# Mutating a minibinder against thymidylate synthase

The target was bacterial thymidylate synthase.

Target sequence: MYLPIPPQPDCVAGWREAVRLVDLATGHQAQNVVISVAEPTARATLADPVVAEVDAFLSGHGKKPIETVANTIFPAALYRRYGAPQFFDRFRDNVLPKVRRSGAWSGYYFERMMELPRADGQPINQIWGIVERLRNPNVRALNKFELLIFDPARDVNDSPYGGQCLSFASLKLIGKGDDRRLGMTALYRNHYYIEKLLGNLIGLGRLLEFIAKEGGVALGPLTIVSTNATVDTANWNRGDLKQLFERCDQASAHLRAAA

Starting binder sequence: GFSDDELTRLLVRAAKSPEGLVDVLESLDIEDLESVKKLLKNGEVVGELAEIIGKDKAQELARKVAKAEVDDVEDVIEDVLLDYHEENR

Computed backbone of the complex, before any changes:
Amino acid sequence: MYLPIPPQPDCVAGWREAVRLVDLATGHQAQNVVISVAEPTARATLADPVVAEVDAFLSGHGKKPIETVANTIFPAALYRRYGAPQFFDRFRDNVLPKVRRSGAWSGYYFERMMELPRADGQPINQIWGIVERLRNPNVRALNKFELLIFDPARDVNDSPYGGQCLSFASLKLIGKGDDRRLGMTALYRNHYYIEKLLGNLIGLGRLLEFIAKEGGVALGPLTIVSTNATVDTANWNRGDLKQLFERCDQASAHLRAAA
Amino acid sequence: GFSDDELTRLLVRAAKSPEGLVDVLESLDIEDLESVKKLLKNGEVVGELAEIIGKDKAQELARKVAKAEVDDVEDVIEDVLLDYHEENR
């Protein structure tokens, strides 16, 4: 079965509607949930009152902050500091060794996308490869903008947990000529809508914006397909979730009234 | 960019645990690093960190950050706190 969600204007609306519909489903979970966001960077900031509410909720429950979740996909501050392509080297040579030294788990989606292993050569930076092909007017294969994250050689094991939940992303040029926009569809094999979804939407929007900007094309829509989605009810007090939803809805109502 | 209160909370989180430090790694832009360098001249901020990592380590952090170039501030903080966490594992 699948759960269609009407297209949403921004990551906050996408998150809230996806949570609402999945929470209403039997067992607070659904299969094949599709979330489409027209403006993936709109409201994608802690200055947004809903993002702030979710961030405070996660931090107050000992979970990773929104910005940390987003950074697992795209380290936006690192990009602002070092620019491209230099920030890739900074991440590999500075950030990853510190993560390993700390002994603490860190997100690895960005690593998986920028350092795809090869048996007989240098690792593939899939992200930068797409940017370079977008920049090259002689490239004709515009239907091969793919990011592989899930790796059967590394990720298949008997643990019901761990490994990479973001499996794959596909990018498409949408429209014609100078009106073209770069869209992305990302596939999640398992998705926790309270702990991860909003930060993931923000991170994917930043990644898409990066690729579009560096590739010289306009930013397009973001779509997420979650093959299994849950409002993490086993991990959360239902009363706490209801209060979170109420605070988010009140914040959204105040923004609409002020507009 | 983070506010001074947000940056203080990030520093405290990084001081409290290796998980907190990893959460902060490479999150700070140049403006944030300039603000952190200024914050670590504030005795109340350094005192708050001292309650977590001890007075000697907090003073070491403040001294090293004061001497560092802005671009190196984050690396200095991370290295001092990684050393602290390894010593107190």

All structures and binding outcomes here were computed, not measured.

## 1. Glu26Arg and Glu78Lys

The first variant combined Glu26Arg and Glu78Lys, and computed binding went down. The binder's Glu26, on helix 2, had formed a salt bridge with target Arg81, and Glu78, on helix 6, with target Lys98. The variant could not be placed reliably, perhaps because like charges now repelled. The starting design remained the incumbent, the best so far.

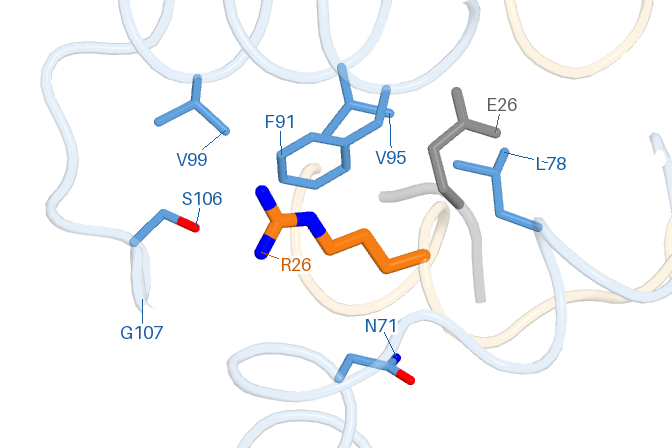
Glu26Arg laid onto the earlier pose near target Asn71 and Val95, with the old side chain gray, the new one orange and target residues blue. Each close-up shows one of several predicted models, with close polar atoms joined by dashes; the text follows the consensus of the predictions, so the two can differ.

## 2. Glu26Ile

Glu26Ile was predicted to be neutral and was not kept. Isoleucine gave up the bridge to target Arg81 and nestled against target Asn71, Pro75, Phe91 and Tyr108. Nonpolar contact may have roughly repaid the lost charge pair.

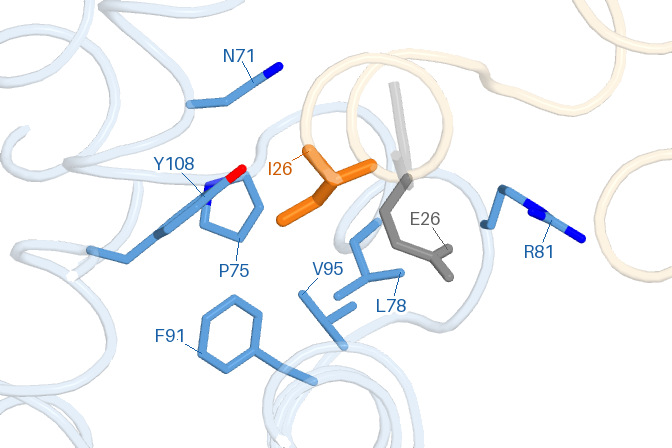
Glu26Ile among target Asn71, Pro75, Arg81, Phe91 and Tyr108.

## 3. Val24Met

With Val24Met, predicted affinity fell sharply. This helix 2 valine had no persistent target contact, yet methionine left the binding mode uncertain. The contacts offered no explanation, though a longer side chain might have disturbed the binder's fold.

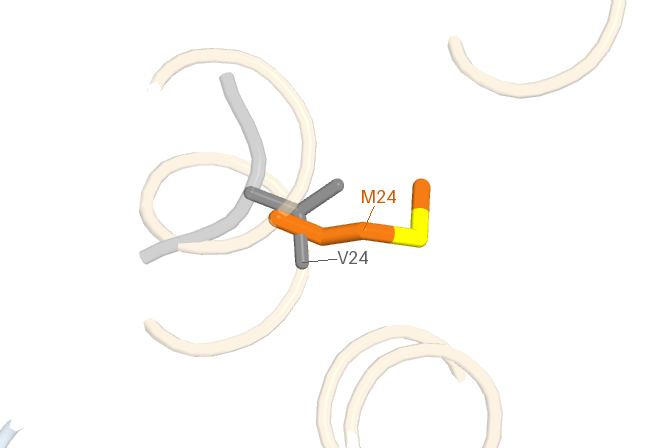
Val24Met, with no target residue near enough to draw.

## 4. Glu6Tyr and Gly20Phe

Together, Glu6Tyr and Gly20Phe were predicted to boost binding greatly, and this variant became the incumbent. Neither position had steadily touched the target. Now Tyr6, on helix 1, lay against target Leu46 and Asp55, hydrogen bonding to the latter, while Phe20, on helix 2, rested on target Lys64. The rings probably buried additional surface, though their contributions could not be separated.

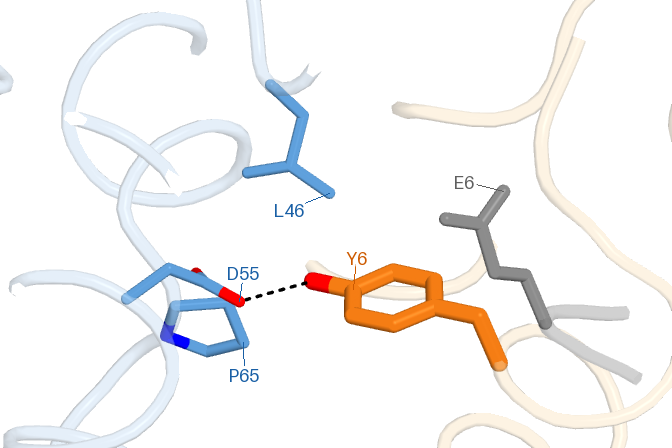
Glu6Tyr beside target Leu46, Asp55 and Pro65.

## 5. Asp79Tyr and Asp83Glu

Next came Asp79Tyr with Asp83Glu, and computed binding dropped steeply. Both helix 6 aspartates had paired with target Arg101, and neither replacement held a lasting contact. Notice that glutamate kept the charge and still lost its bridge, suggesting that geometry mattered too.

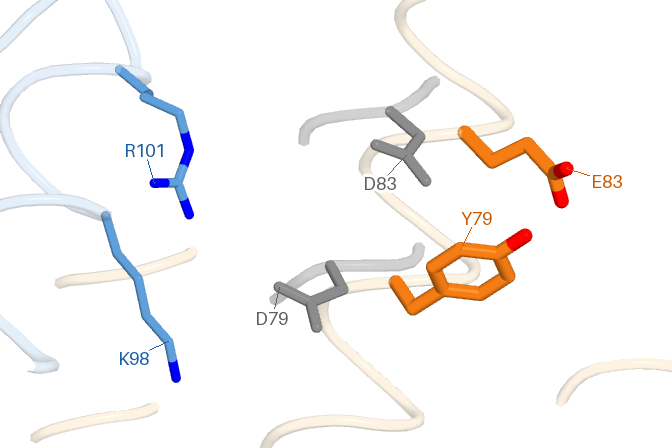
Asp79Tyr and Asp83Glu near target Lys98 and Arg101.

## 6. Phe20Ala and Glu86Lys

Phe20Ala plus Glu86Lys left predicted affinity about level, so the incumbent stayed. Alanine lost the contact with target Lys64, and lysine, on helix 6, lost the bridge to target Arg101. The binder shifted, bringing its Val22 and Asp23 against target Ala104, which may have compensated.

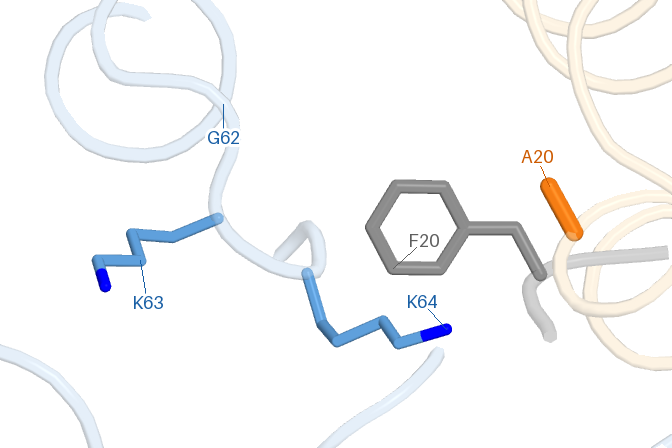
Phe20Ala beside target Gly62, Lys63 and Lys64.

## 7. Glu26Val

Glu26Val was predicted to be beneficial and was carried forward. In the incumbent, Glu26 had touched target Val95 and made a backbone hydrogen bond with target Asn71. Valine fitted against both, and binder Ser27 gained a hydrogen bond to that asparagine. A compact nonpolar group plausibly suited this partly hydrophobic patch, although isoleucine had brought no gain in the starting design.

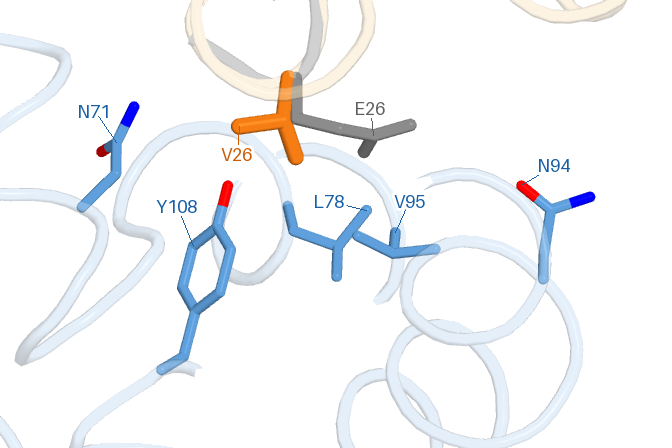
Glu26Val among target Asn71, Leu78, Val95 and Tyr108.

## 8. Asp29Lys and Leu82Ile

The pairing of Asp29Lys and Leu82Ile was expected to hurt badly. Asp29, in a binder loop, had bridged to target Arg80, and lysine put a positive charge beside that arginine. On helix 6, Ile82 kept leucine's contacts with target Lys98 and Arg101 but lost Ser102. Repulsion was a plausible cause, but neither mutation was tested alone.

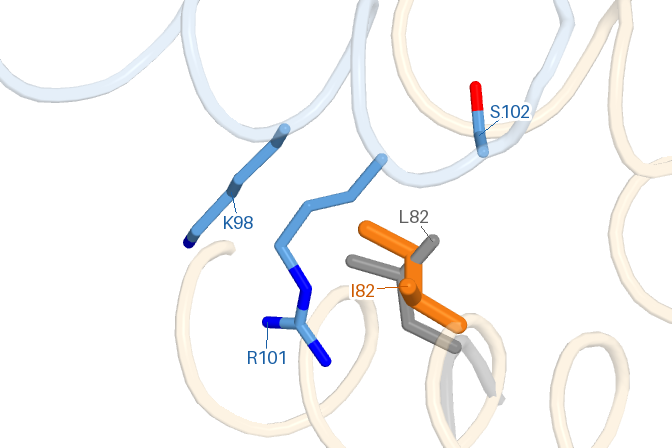
Leu82Ile beside target Lys98, Arg101 and Ser102.

## 9. Arg13Tyr and Leu28Ala

When Arg13Tyr joined Leu28Ala, computed binding went far down. Arg13, on helix 1, had hydrogen bonded to the backbone of target Gly62 and Lys63, whereas tyrosine merely leaned on target Lys63 and Pro65. Binder loop residue 28 only grazed target Ala77 and Arg81, before and after. The lost hydrogen bonds may have mattered, as may the smaller loop residue.

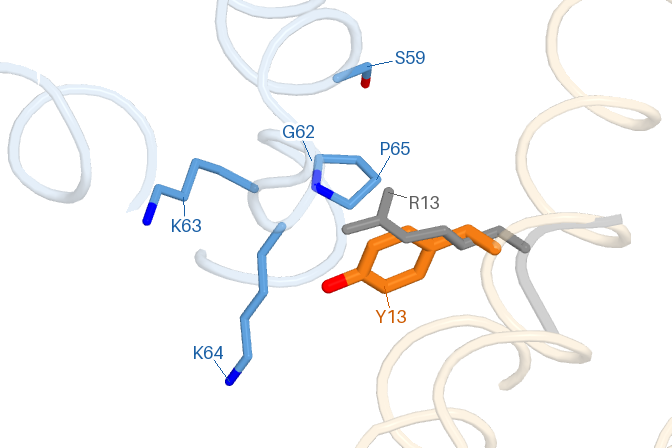
Arg13Tyr near target Gly62, Lys63 and Pro65.

## 10. Phe20Gly

Phe20Gly was predicted to diminish binding. Removing the ring ended its contact with target Lys64, and binder Tyr6 and Arg13 lost hydrogen bonds to target Asp55 and Gly62, respectively. In this background, the phenylalanine may have helped seat helix 1.

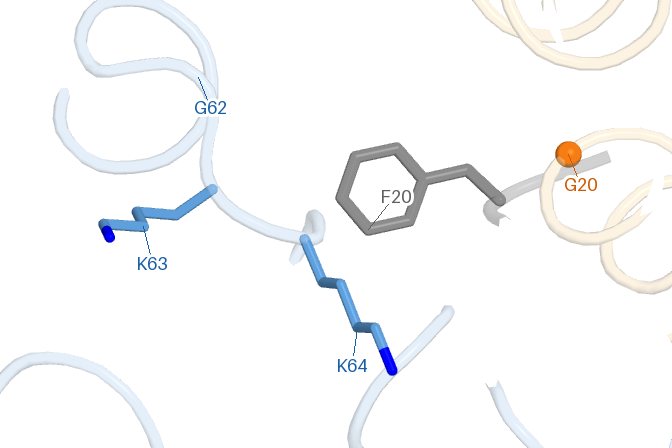
Phe20Gly beside target Gly62, Lys63 and Lys64.

## 11. Val22Asp

Predicted affinity fell with Val22Asp. Like the valine on helix 2, aspartate sat against target Lys98 and Val99, and it even added a salt bridge to target Arg101. Why was that not enough? Stripping water from a carboxylate beside nonpolar surface probably cost more than the bridge returned.

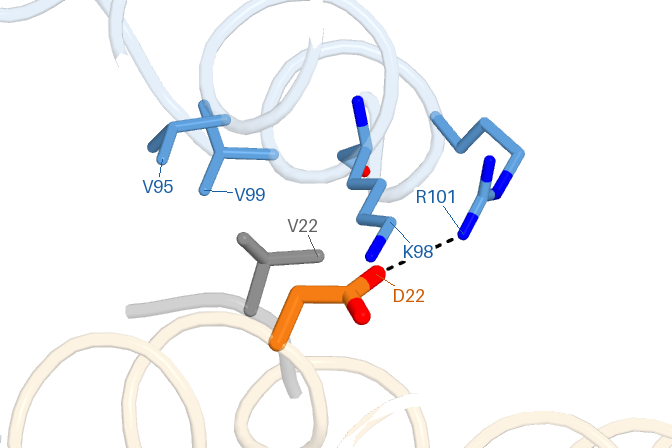
Val22Asp among target Val95, Lys98, Val99 and Arg101.

## 12. Leu28Trp and Glu74Asp

With Leu28Trp and Glu74Asp, computed binding went up, giving a new incumbent. Tryptophan only brushed target Ala77 and Arg81, as leucine had, and the shorter acid on helix 6 kept the bridge to target Arg81. The contacts did not explain the gain or single out either mutation.

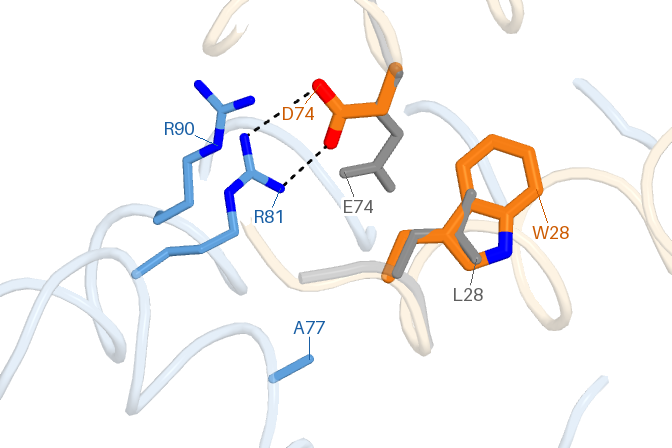
Leu28Trp and Glu74Asp with target Ala77, Arg81 and Arg90.

## 13. Trp28Tyr and Asp29Ile

Trp28Tyr with Asp29Ile was predicted to be strongly deleterious. The binder moved, its Tyr28 meeting target Glu67, and isoleucine could not replace the bridge to target Arg80. This echoed the earlier loss of Asp29, though again a second mutation clouded the inference.

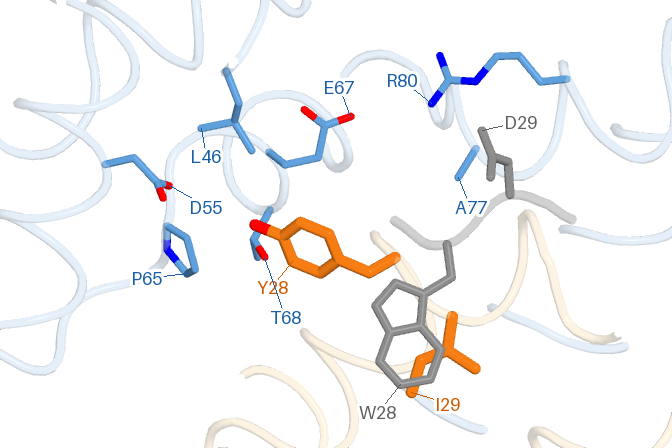
Trp28Tyr and Asp29Ile with target Glu67, Ala77 and Arg80.

## 14. Ser27Lys and Asp83Trp

Ser27Lys and Asp83Trp sent predicted affinity down sharply. The serine had hydrogen bonded to target Asn71, and the aspartate had paired with target Arg101. No dependable complex emerged, so crowding and lost polar contacts remained only possible explanations.

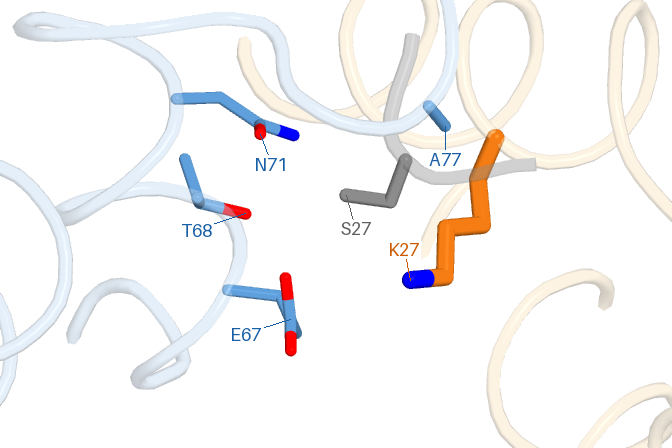
Ser27Lys near target Glu67, Thr68, Asn71 and Ala77.

## 15. Phe20Gly

Phe20Gly returned, now alongside Trp28 and Asp74, and computed binding hardly changed. The incumbent stayed. Contact with target Lys64 vanished again, while binder Arg13 and Val22 picked up target Pro65 and Ala104, respectively. The ring's value apparently depended on the rest of the design.

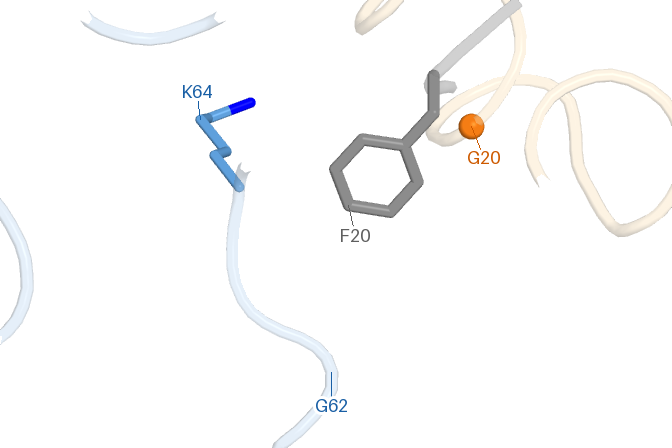
Phe20Gly beside target Gly62 and Lys64.

## 16. Val26Ile and Ile52Val

Val26Ile with Ile52Val was expected neither to help nor to hurt, and was not adopted. Ile26 retained target Asn71 and Val95 and also reached Pro75 and Phe91, while position 52, on binder helix 4, had no stable target contact either way. The patch seemed to accept either branched side chain.

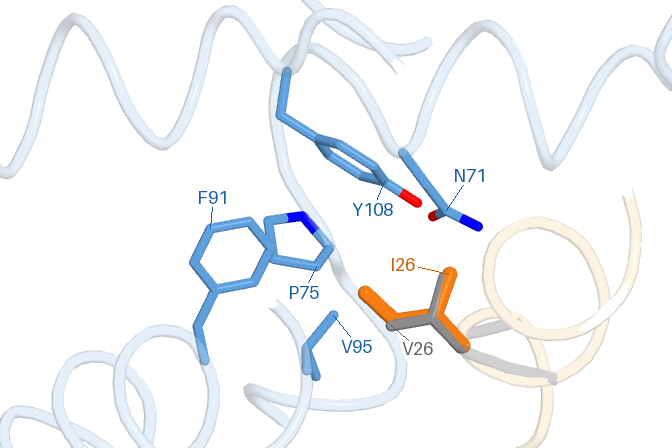
Val26Ile among target Asn71, Pro75, Phe91 and Val95.

## 17. Arg13Gln

Arg13Gln lowered predicted affinity. Glutamine touched target Pro65 but lost the hydrogen bonds to the backbone of target Gly62 and Lys63. This lone mutation suggested that the target loop favored arginine's long reach and hydrogen bond donors, consistent with the tyrosine variant.

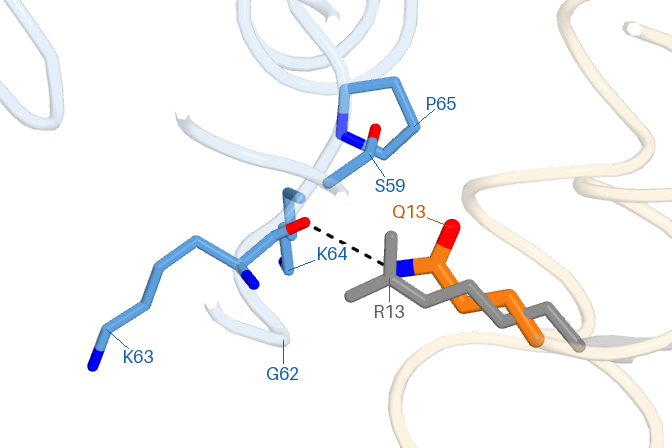
Arg13Gln near target Gly62, Lys63 and Pro65.

## What the predictions favored

The best design was variant 12, carrying Glu6Tyr, Gly20Phe, Glu26Val, Leu28Trp and Glu74Asp, with computed binding far above that of the start.

Final binder sequence: GFSDDYLTRLLVRAAKSPEFLVDVLVSWDIEDLESVKKLLKNGEVVGELAEIIGKDKAQELARKVAKAEVDDVDDVIEDVLLDYHEENR

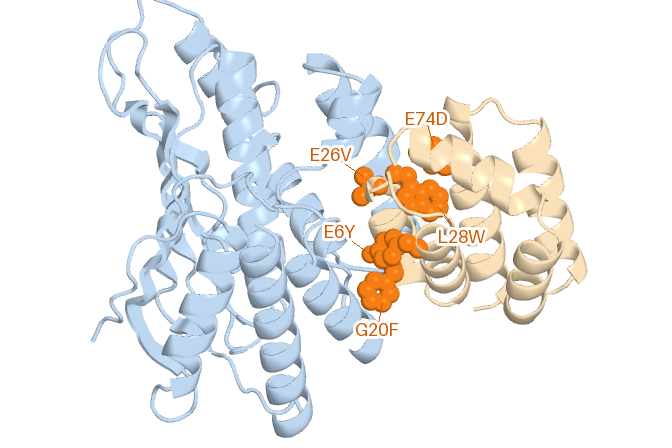
The final complex, with the target pale blue, the binder pale orange and side chains that differ from the start as orange spheres.

So what did this target want? The predictions favored acids facing its basic residues: binder Asp29 at target Arg80, Asp71 and Asp74 at Arg81, Asp75 at Arg90 and Lys98, Glu78 and Asp79 at Lys98, and Asp83 at Arg101. Binder Glu86 appeared more dispensable.

Elsewhere on the binder, they favored nonpolar side chains, with valine at 22, valine or isoleucine at 26 and leucine at 82, alongside hydrogen bonds from Tyr6, Arg13 and Ser27. Phe20 helped in some backgrounds only, and Tyr6, Ser27, Trp28, Leu82 and the retained acids were never tested singly.

The predictions argued against an acid at binder position 22, methionine at 24 and replacing Arg13. Less certainly, because the evidence came from paired mutations, they also argued against giving up Asp29, Asp79 or Asp83, or putting positive charges at 26, 27, 29 or 78.